# Nanobody swaps against acyl carrier protein

Target, acyl carrier protein: GTARITARITARYSPDHSPVPPGPARITAQYSPVQPGSQPSTLPPLTLADIKERVLYVLKLYDKIDPEKLTAESHFMKDLGLDSLDQVEIIMAMEDEFGFEIPDGDAEKLMCPQEIVDYIADKKDIYE

Starting nanobody (numbered sequentially, not by an antibody scheme): DVQLQESGGGSVQAGGSLTLSCTASGLTSTNIIEGWYRQAPGKERELIATILSGGTTLYKDSVQGRFIITRDNTGDNTKSTVTLQMNRLKPEDTAVYYCNTYIRGSGVSTWGQGTRVTVSS

Structure prediction before any mutation:
């Protein structure tokens, strides 16, 4: 199951999992908008491209997704063969990655990576 | 810290029923997702039933119609009890069952110690 994806994702499902080198954090550490102003330079703002890269990266680490079939438009159930429980786990992973809650009523409508990207961009007021 | 106490496992003949129980304590929020996972010998742990923060229940196809998840968090907002009623059990349901409590917003996920269920033919 999800215990074999990454320390960030599997730590939500496995109490013994220690931190691993941060795949998503390697990408997002260059562009994290939430870091405090104590740094020597201003981090670049989060962009739509950044969100998309992070969403697809998290999904590539999900053990039930064949990375060769994964596109931004791949439907979780119809194209990737996932079920509704897989979708719940994916949403939980996205909440952890982006650091905010996706309420159940909104989450149930997110059926492909692009829909997740658009939702996150809308909630963070990101147009570019 | 959130702590989970599981109970209700054991051995049963095929066609029988068992009820698993999991009480979470030390909850800092009522905005939680709870679920039951199972791990059969030599297999990966899998989510089989969940109850979302709003009360919606979802099931894996292999247990749909046989298993029922319910949650009771009346009276004490620091506690939640979730049960899994398992009916018409099959030998392929043999596994260690784990409850999980996920606190939304904080991302804290807590696992039970595991409860063995053995279904004999």

All structures and changes in binding were computational predictions, and none was checked by experiment.

## Trial 1: Ser53→Thr and Tyr102→Lys

Swapping Ser53→Thr in CDR2 and Tyr102→Lys in CDR3 was predicted to boost binding over the starting nanobody. Tyr102 had packed against target Met92 and hydrogen-bonded to target Glu95. In a shifted pose, lysine kept the methionine contact and formed a salt bridge with target Asp96, while binder Ile33 also reached Met92. Thr53 retained the backbone hydrogen bond to target Asp104 but lacked serine's additional bond. Lysine plausibly suited this acidic helix, although neither swap was tested alone. The variant became the reference, the design on which subsequent swaps were made and judged.

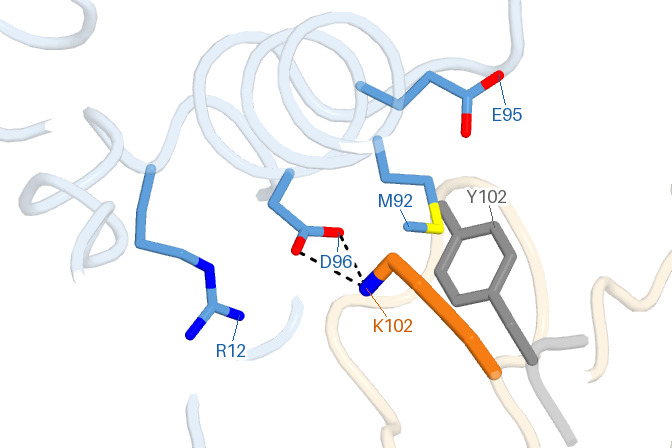
Tyr102→Lys, with the old side chain in gray, the new one in orange, and target Arg12, Met92, Glu95 and Asp96 in blue. Throughout, dashed lines are the polar contacts of just the one model drawn; only those that persist from model to model count as bonds in the text.

## Trial 2: Ile33→Val and Lys102→Ile

Together, Ile33→Val in CDR1 and Lys102→Ile in CDR3 were predicted to diminish binding sharply. Both original residues had rested against target Met92, and the lysine had also paired with target Asp96. The variant could not be placed reliably, so its contacts were unknown. Losing the positive charge, shortening the side chain at position 33, or both may have been responsible. The reference was kept.

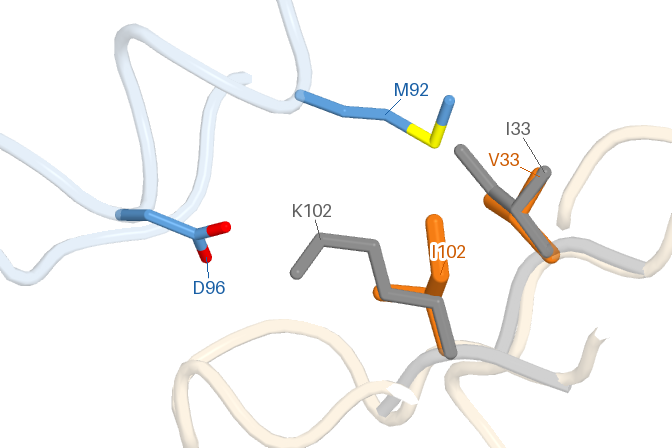
Lys102→Ile and Ile33→Val near target Met92 and Asp96, with the variant overlaid on the earlier pose.

## Trial 3: Thr50→Ser

The CDR2 swap Thr50→Ser was predicted to diminish binding greatly and was discarded. Thr50 had packed against target Leu85, whereas the serine variant had no dependable pose. Serine preserves the hydroxyl but lacks threonine's methyl group, which may have supported either that hydrophobic contact or the local shape of the nanobody.

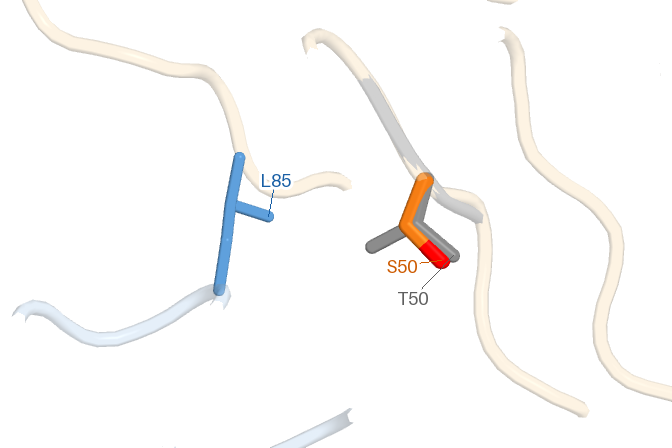
Thr50→Ser beside target Leu85, with the variant superimposed on the earlier pose.

## Trial 4: Gly54→Asn

A large boost in binding was predicted for Gly54→Asn in CDR2. Glycine had offered only a backbone hydrogen bond to target Asp104. Asparagine preserved that bond and also packed against the aspartate. A small polar side chain probably added contact surface while remaining compatible with the charged group. This variant became the reference, carrying Thr53, Asn54 and Lys102.

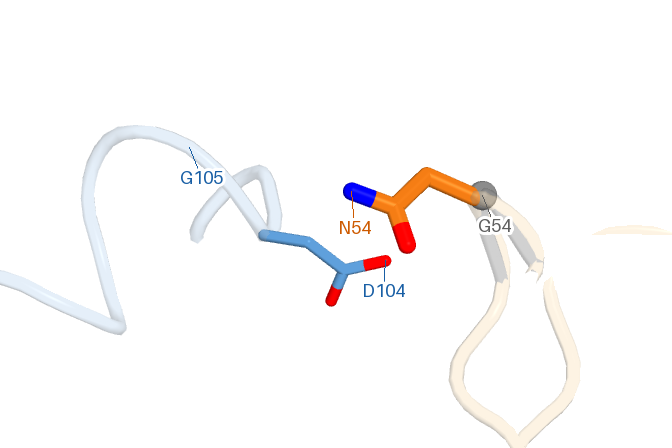
Gly54→Asn near target Asp104 and Gly105, with the old binder overlaid on the new pose.

## Trial 5: Thr53→Ile

Thr53→Ile in CDR2 was predicted to diminish binding severely. The backbone hydrogen bond to target Asp104 survived, although the pose moved, so the contacts did not explain the loss. Isoleucine is bulkier than threonine and has no hydroxyl, which may have made it a poor neighbor for an acidic surface. Thr53 stayed.

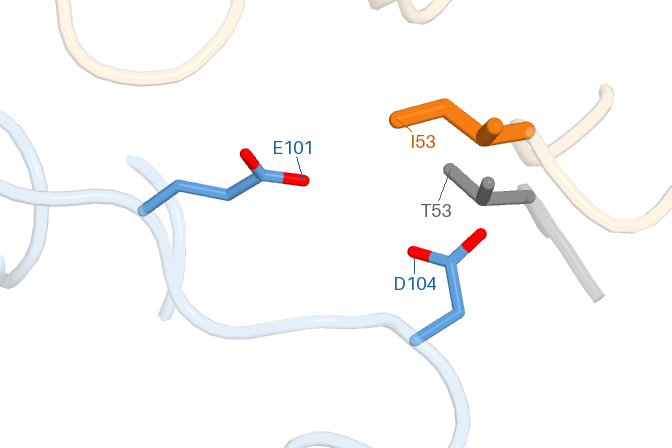
Thr53→Ile with target Glu101 and Asp104.

## Trial 6: Thr53→Ser and Lys102→Tyr

Restoring two starting residues through Thr53→Ser and Lys102→Tyr was predicted to diminish binding. As the pose shifted, Ser53 regained its extra hydrogen bond to target Asp104. Tyr102 packed against target Met92 and Glu95 and hydrogen-bonded to the latter, but the salt bridge to target Asp96 disappeared. The result agreed with the first trial and suggested that added hydrogen bonds need not compensate for a lost charge pair. The reference kept Thr53 and Lys102.

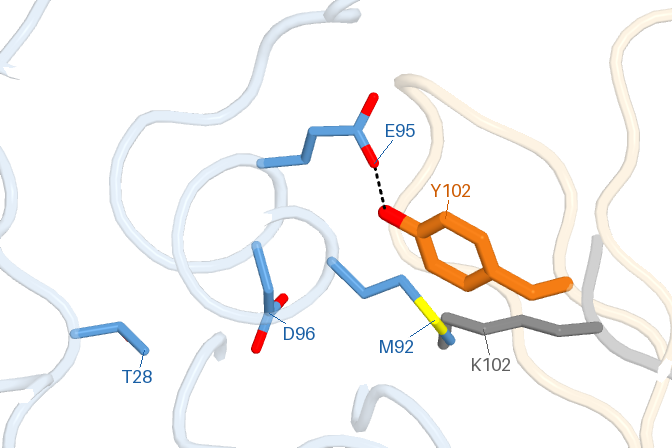
Lys102→Tyr among target Thr28, Met92, Glu95 and Asp96.

## Trial 7: Ser106→Asp

Predicted binding was essentially unchanged by Ser106→Asp in CDR3. The pose shifted, but neither residue made a consistent contact with the target, so the added negative charge probably had little to attract or repel. The swap was not carried forward.

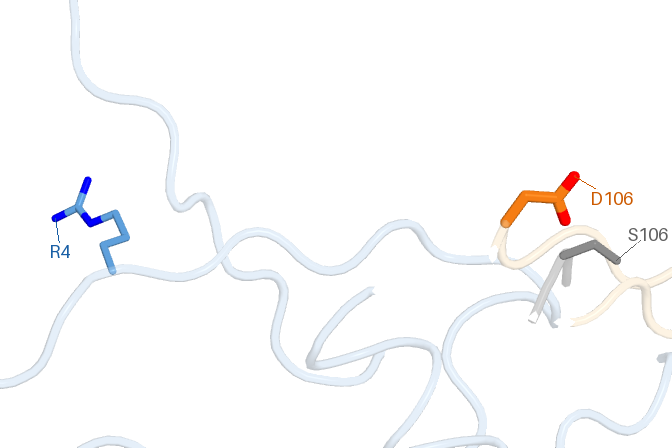
Ser106→Asp shown with target Arg4.

## Trial 8: Arg104→Leu

The CDR3 swap Arg104→Leu was predicted to diminish binding drastically. The binder's arginine had formed salt bridges with target Glu95 and Asp104 and a hydrogen bond to the backbone of target Ile102. No trustworthy pose emerged with leucine, whose side chain can supply none of these interactions. This single swap pointed to Arg104 as a likely anchor, and the reference retained it.

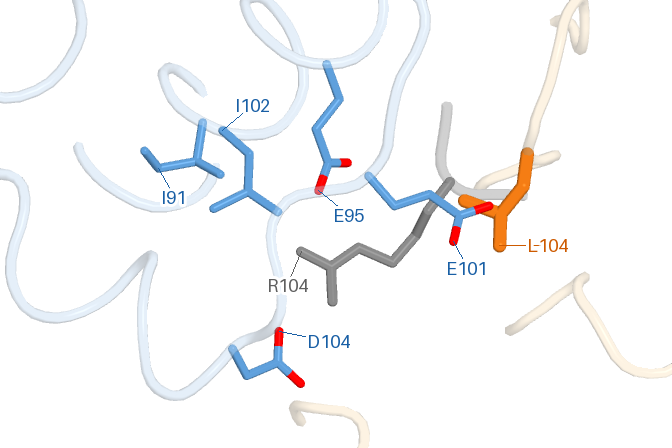
Arg104→Leu near target Glu95, Ile102 and Asp104, with the variant placed on the earlier pose.

## Trial 9: Ile33→Ala and Gly105→Arg

Combining Ile33→Ala in CDR1 with Gly105→Arg in CDR3 was predicted to diminish binding strongly. Binder Gly105 had only grazed target Glu95, Gly99, Phe100 and Glu101, whereas arginine formed a salt bridge with that last residue. In the altered pose, Ala33 still touched target Met92, and binder Lys102 gained a hydrogen bond to the methionine's backbone. These apparent gains left the outcome unexplained, though reduced bulk at position 33 or lost flexibility at 105 could have mattered. Both swaps were dropped.

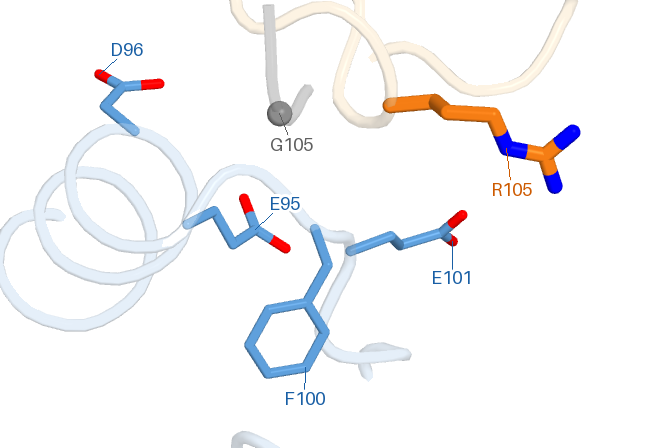
Gly105→Arg alongside target Glu95, Asp96, Phe100 and Glu101.

## Trial 10: Leu52→Phe and Gly105→Leu

With Leu52→Phe in CDR2 and Gly105→Leu in CDR3, binding was predicted to diminish steeply. Leu52 had packed against target Val88 and Asp104, and binder Gly105 had lain close to the target loop around Phe100. The variant's placement was too uncertain to assign contacts. Both swaps added bulk, so crowding at either site was possible. The reference stood.

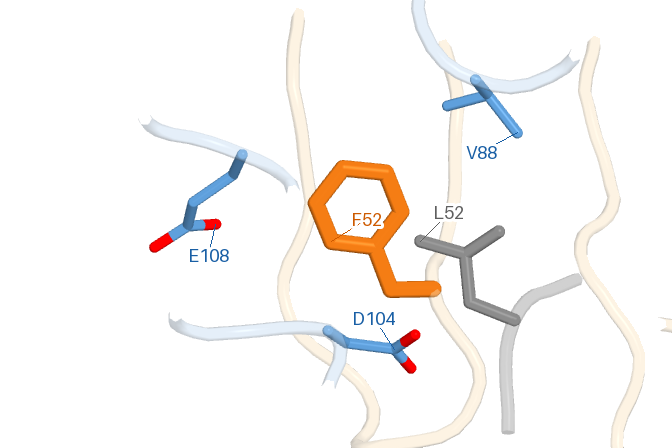
Leu52→Phe with target Val88, Asp104 and Glu108.

## Trial 11: Gly107→His

Gly107→His in CDR3 left predicted binding about the same. Glycine had scarcely reached target Asp96, while histidine packed against it in a shifted pose. The position appeared to have room for a larger residue, but filling it brought no clear benefit, and the swap was not adopted.

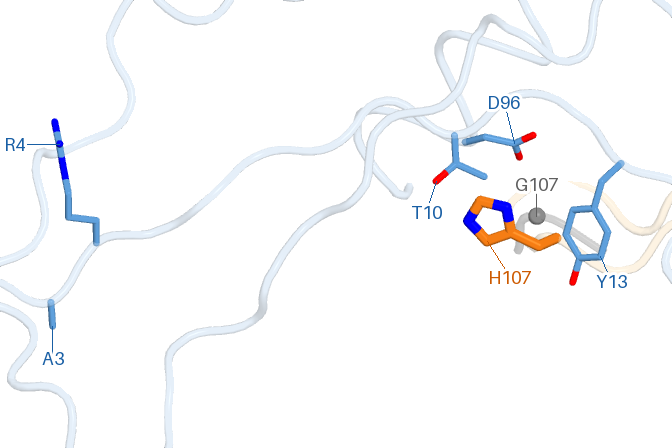
Gly107→His with target residues including Arg4, Tyr13 and Asp96.

## Trial 12: Thr53→Asn and Asn54→Ser

The adjacent CDR2 swaps Thr53→Asn and Asn54→Ser were predicted to diminish binding greatly. The pose moved, and position 53 lost its backbone hydrogen bond to target Asp104, merely brushing that residue and target Glu101. Ser54 kept its own backbone bond but lacked asparagine's packing. A looser fit around the aspartate was a plausible cause, and the reference was unchanged.

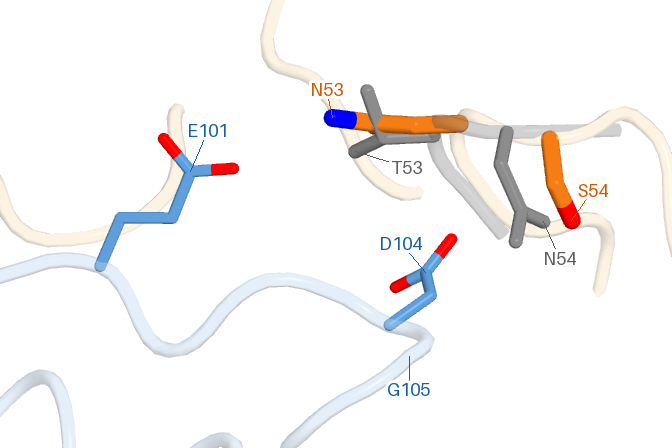
Asn54→Ser and Thr53→Asn near target Glu101, Asp104 and Gly105.

## Trial 13: Leu52→Ala and Gly105→Met

Leu52→Ala in CDR2, paired with Gly105→Met in CDR3, was predicted to diminish binding severely, and neither swap was kept. No reliable pose was obtained. Alanine may have been too short to replace leucine against target Val88 and Asp104. Alternatively, methionine may not have fitted where glycine had skimmed the target loop.

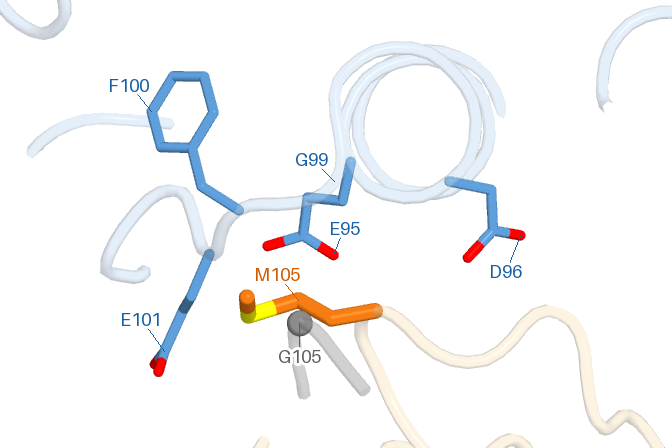
Gly105→Met with target Glu95, Asp96, Gly99, Phe100 and Glu101.

## Trial 14: Lys102→Arg and Val108→Leu

The CDR3 swaps Lys102→Arg and Val108→Leu made no appreciable difference to predicted binding. Arginine reproduced lysine's packing against target Met92 and its salt bridge with target Asp96, suggesting that either long, basic side chain could serve. Position 108 had no persistent contact before or after. The pose shifted, and binder Thr50 lost contact with target Leu85 without an evident net cost. The reference remained in place.

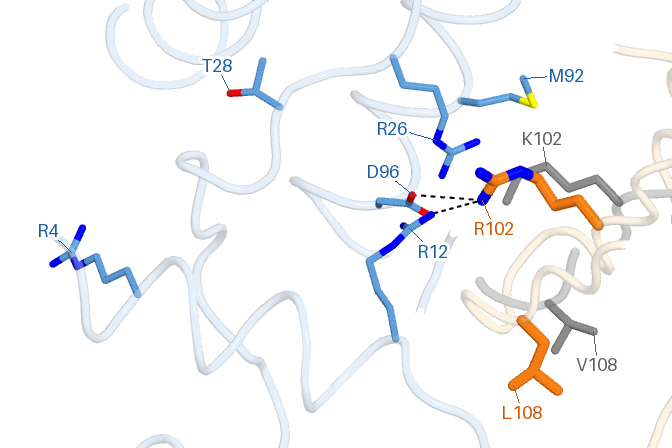
Lys102→Arg and Val108→Leu with target residues including Arg12, Met92 and Asp96.

## Trial 15: Leu52→Asn and Gly107→Phe

Introducing Leu52→Asn in CDR2 and Gly107→Phe in CDR3 was predicted to diminish binding sharply. The complex could not be modelled with confidence, and both swaps were set aside. Polar asparagine was probably a poor substitute for leucine against target Val88. The earlier tolerance of histidine at position 107, beside target Asp96, made position 52 the likelier cause, but an effect of phenylalanine could not be excluded.

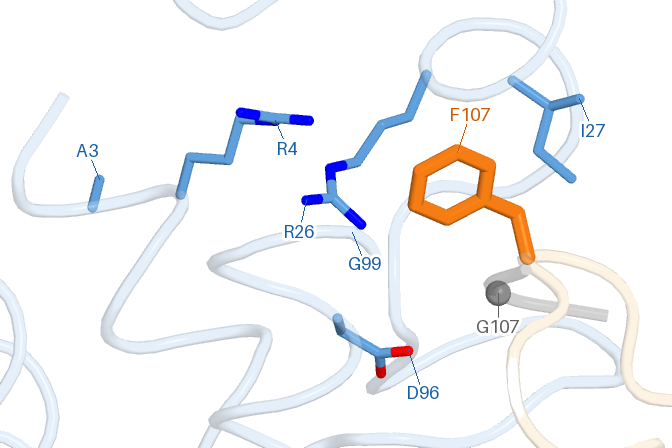
Gly107→Phe with target residues including Arg26, Ile27 and Asp96.

## Trial 16: Asn54→His and Ser106→Trp

Asn54→His in CDR2 and Ser106→Trp in CDR3 were together predicted to diminish binding by a wide margin. Asn54 had packed against target Asp104 and bonded to it through the backbone, while Ser106 had lacked a stable partner. Either aromatic ring might have disturbed the fit, but no dependable pose was available to show how. The reference was retained.

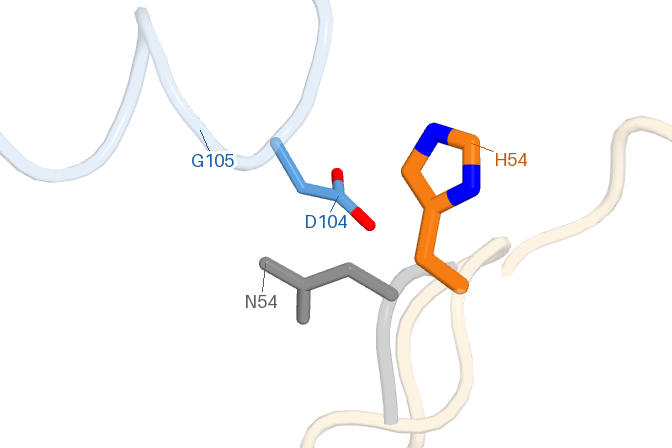
Asn54→His beside target Asp104 and Gly105.

## Trial 17: Asn31→His and Gly107→Arg

The combination of Asn31→His in CDR1 and Gly107→Arg in CDR3 was predicted to boost binding. In a shifted pose, His31 preserved asparagine's hydrogen bond to target Glu101 and added packing against it. Arg107 replaced glycine's faint contact with target Asp96 by packing against that residue and hydrogen-bonding to its backbone. Fuller contact with either acidic residue could have helped. This variant became the reference.

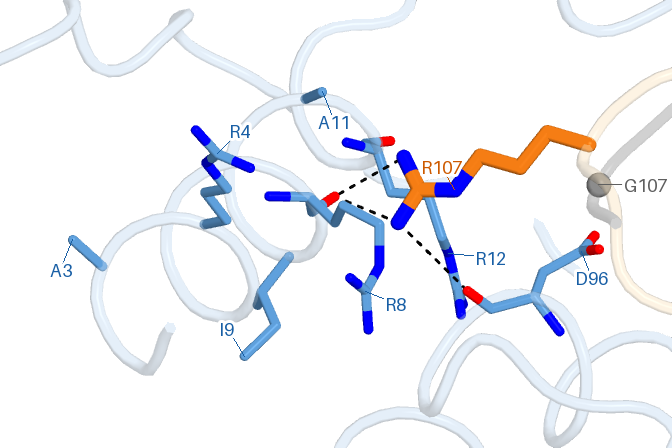
Gly107→Arg with target residues including Arg8, Arg12 and Asp96.

## Trial 18: Lys102→Arg and Arg107→Gly

After Lys102→Arg and Arg107→Gly in CDR3, predicted binding stayed roughly level. The pose moved, but Arg102 maintained the packing against target Met92 and the salt bridge with target Asp96. Gly107 gave up arginine's hydrogen bond and packing, only grazing that aspartate. This hinted that His31 had mattered more than Arg107 in the preceding trial, although Arg102 could have offset a loss. The reference was not replaced.

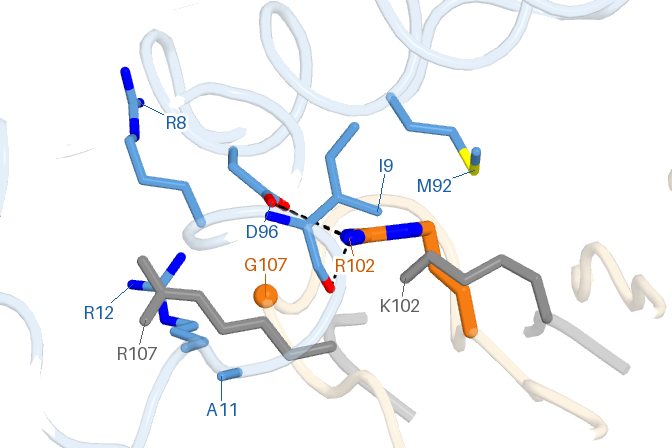
Arg107→Gly and Lys102→Arg with target residues including Arg12, Met92 and Asp96.

## The design with Asn31→His, Ser53→Thr, Gly54→Asn, Tyr102→Lys and Gly107→Arg

The best design overall came from trial 17 and included the swaps from trials 1 and 4. Its interface was modelled with confidence, and it was predicted to bind far better than the starting nanobody.

Final sequence: DVQLQESGGGSVQAGGSLTLSCTASGLTSTHIIEGWYRQAPGKERELIATILTNGTTLYKDSVQGRFIITRDNTGDNTKSTVTLQMNRLKPEDTAVYYCNTKIRGSRVSTWGQGTRVTVSS

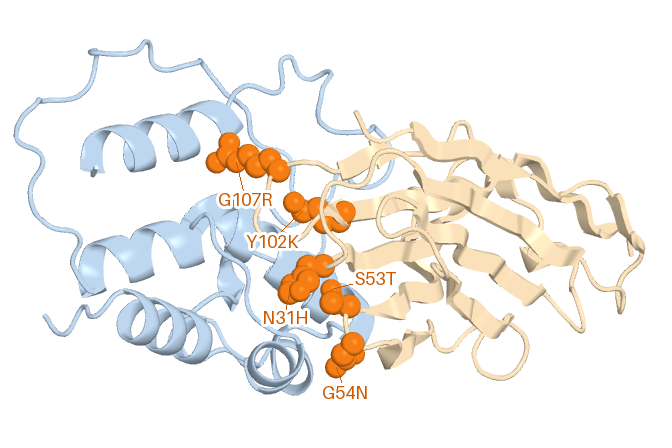
The whole final complex, with the target in pale blue, the binder in pale orange and the side chains that differ from the start as orange spheres.

## What the predictions favored

The predictions favored a binder that met the target's acidic stretch from Glu95 to Asp104 with basic and polar residues. In CDR3, this meant arginine at position 104 to bridge target Glu95 and Asp104, and lysine or arginine at 102 to lie against target Met92 and pair with Asp96. Binder Thr53 and Asn54 held target Asp104 through backbone hydrogen bonds, with asparagine giving the only gain traced to a single swap. His31 suited target Glu101, while binder position 107 accepted glycine, histidine or arginine.

Hydrophobic contacts complemented these polar ones: binder Ile33 met target Met92, binder Leu52 met target Val88, and framework Leu47 met target Leu85. Framework Lys60 also paired with target Asp83, though neither framework position was varied. Threonine was preferred to serine at binder position 50, even though its contact was absent from the final interface.

The clearest swaps to avoid were Arg104→Leu, Thr53→Ile and Thr50→Ser, each of which greatly diminished predicted binding on its own. Every variant that shortened binder Ile33, replaced Leu52 or enlarged Gly105 also fared much worse. Those swaps always came in pairs, so their separate costs were uncertain, but the predictions favored leaving all three residues as they were.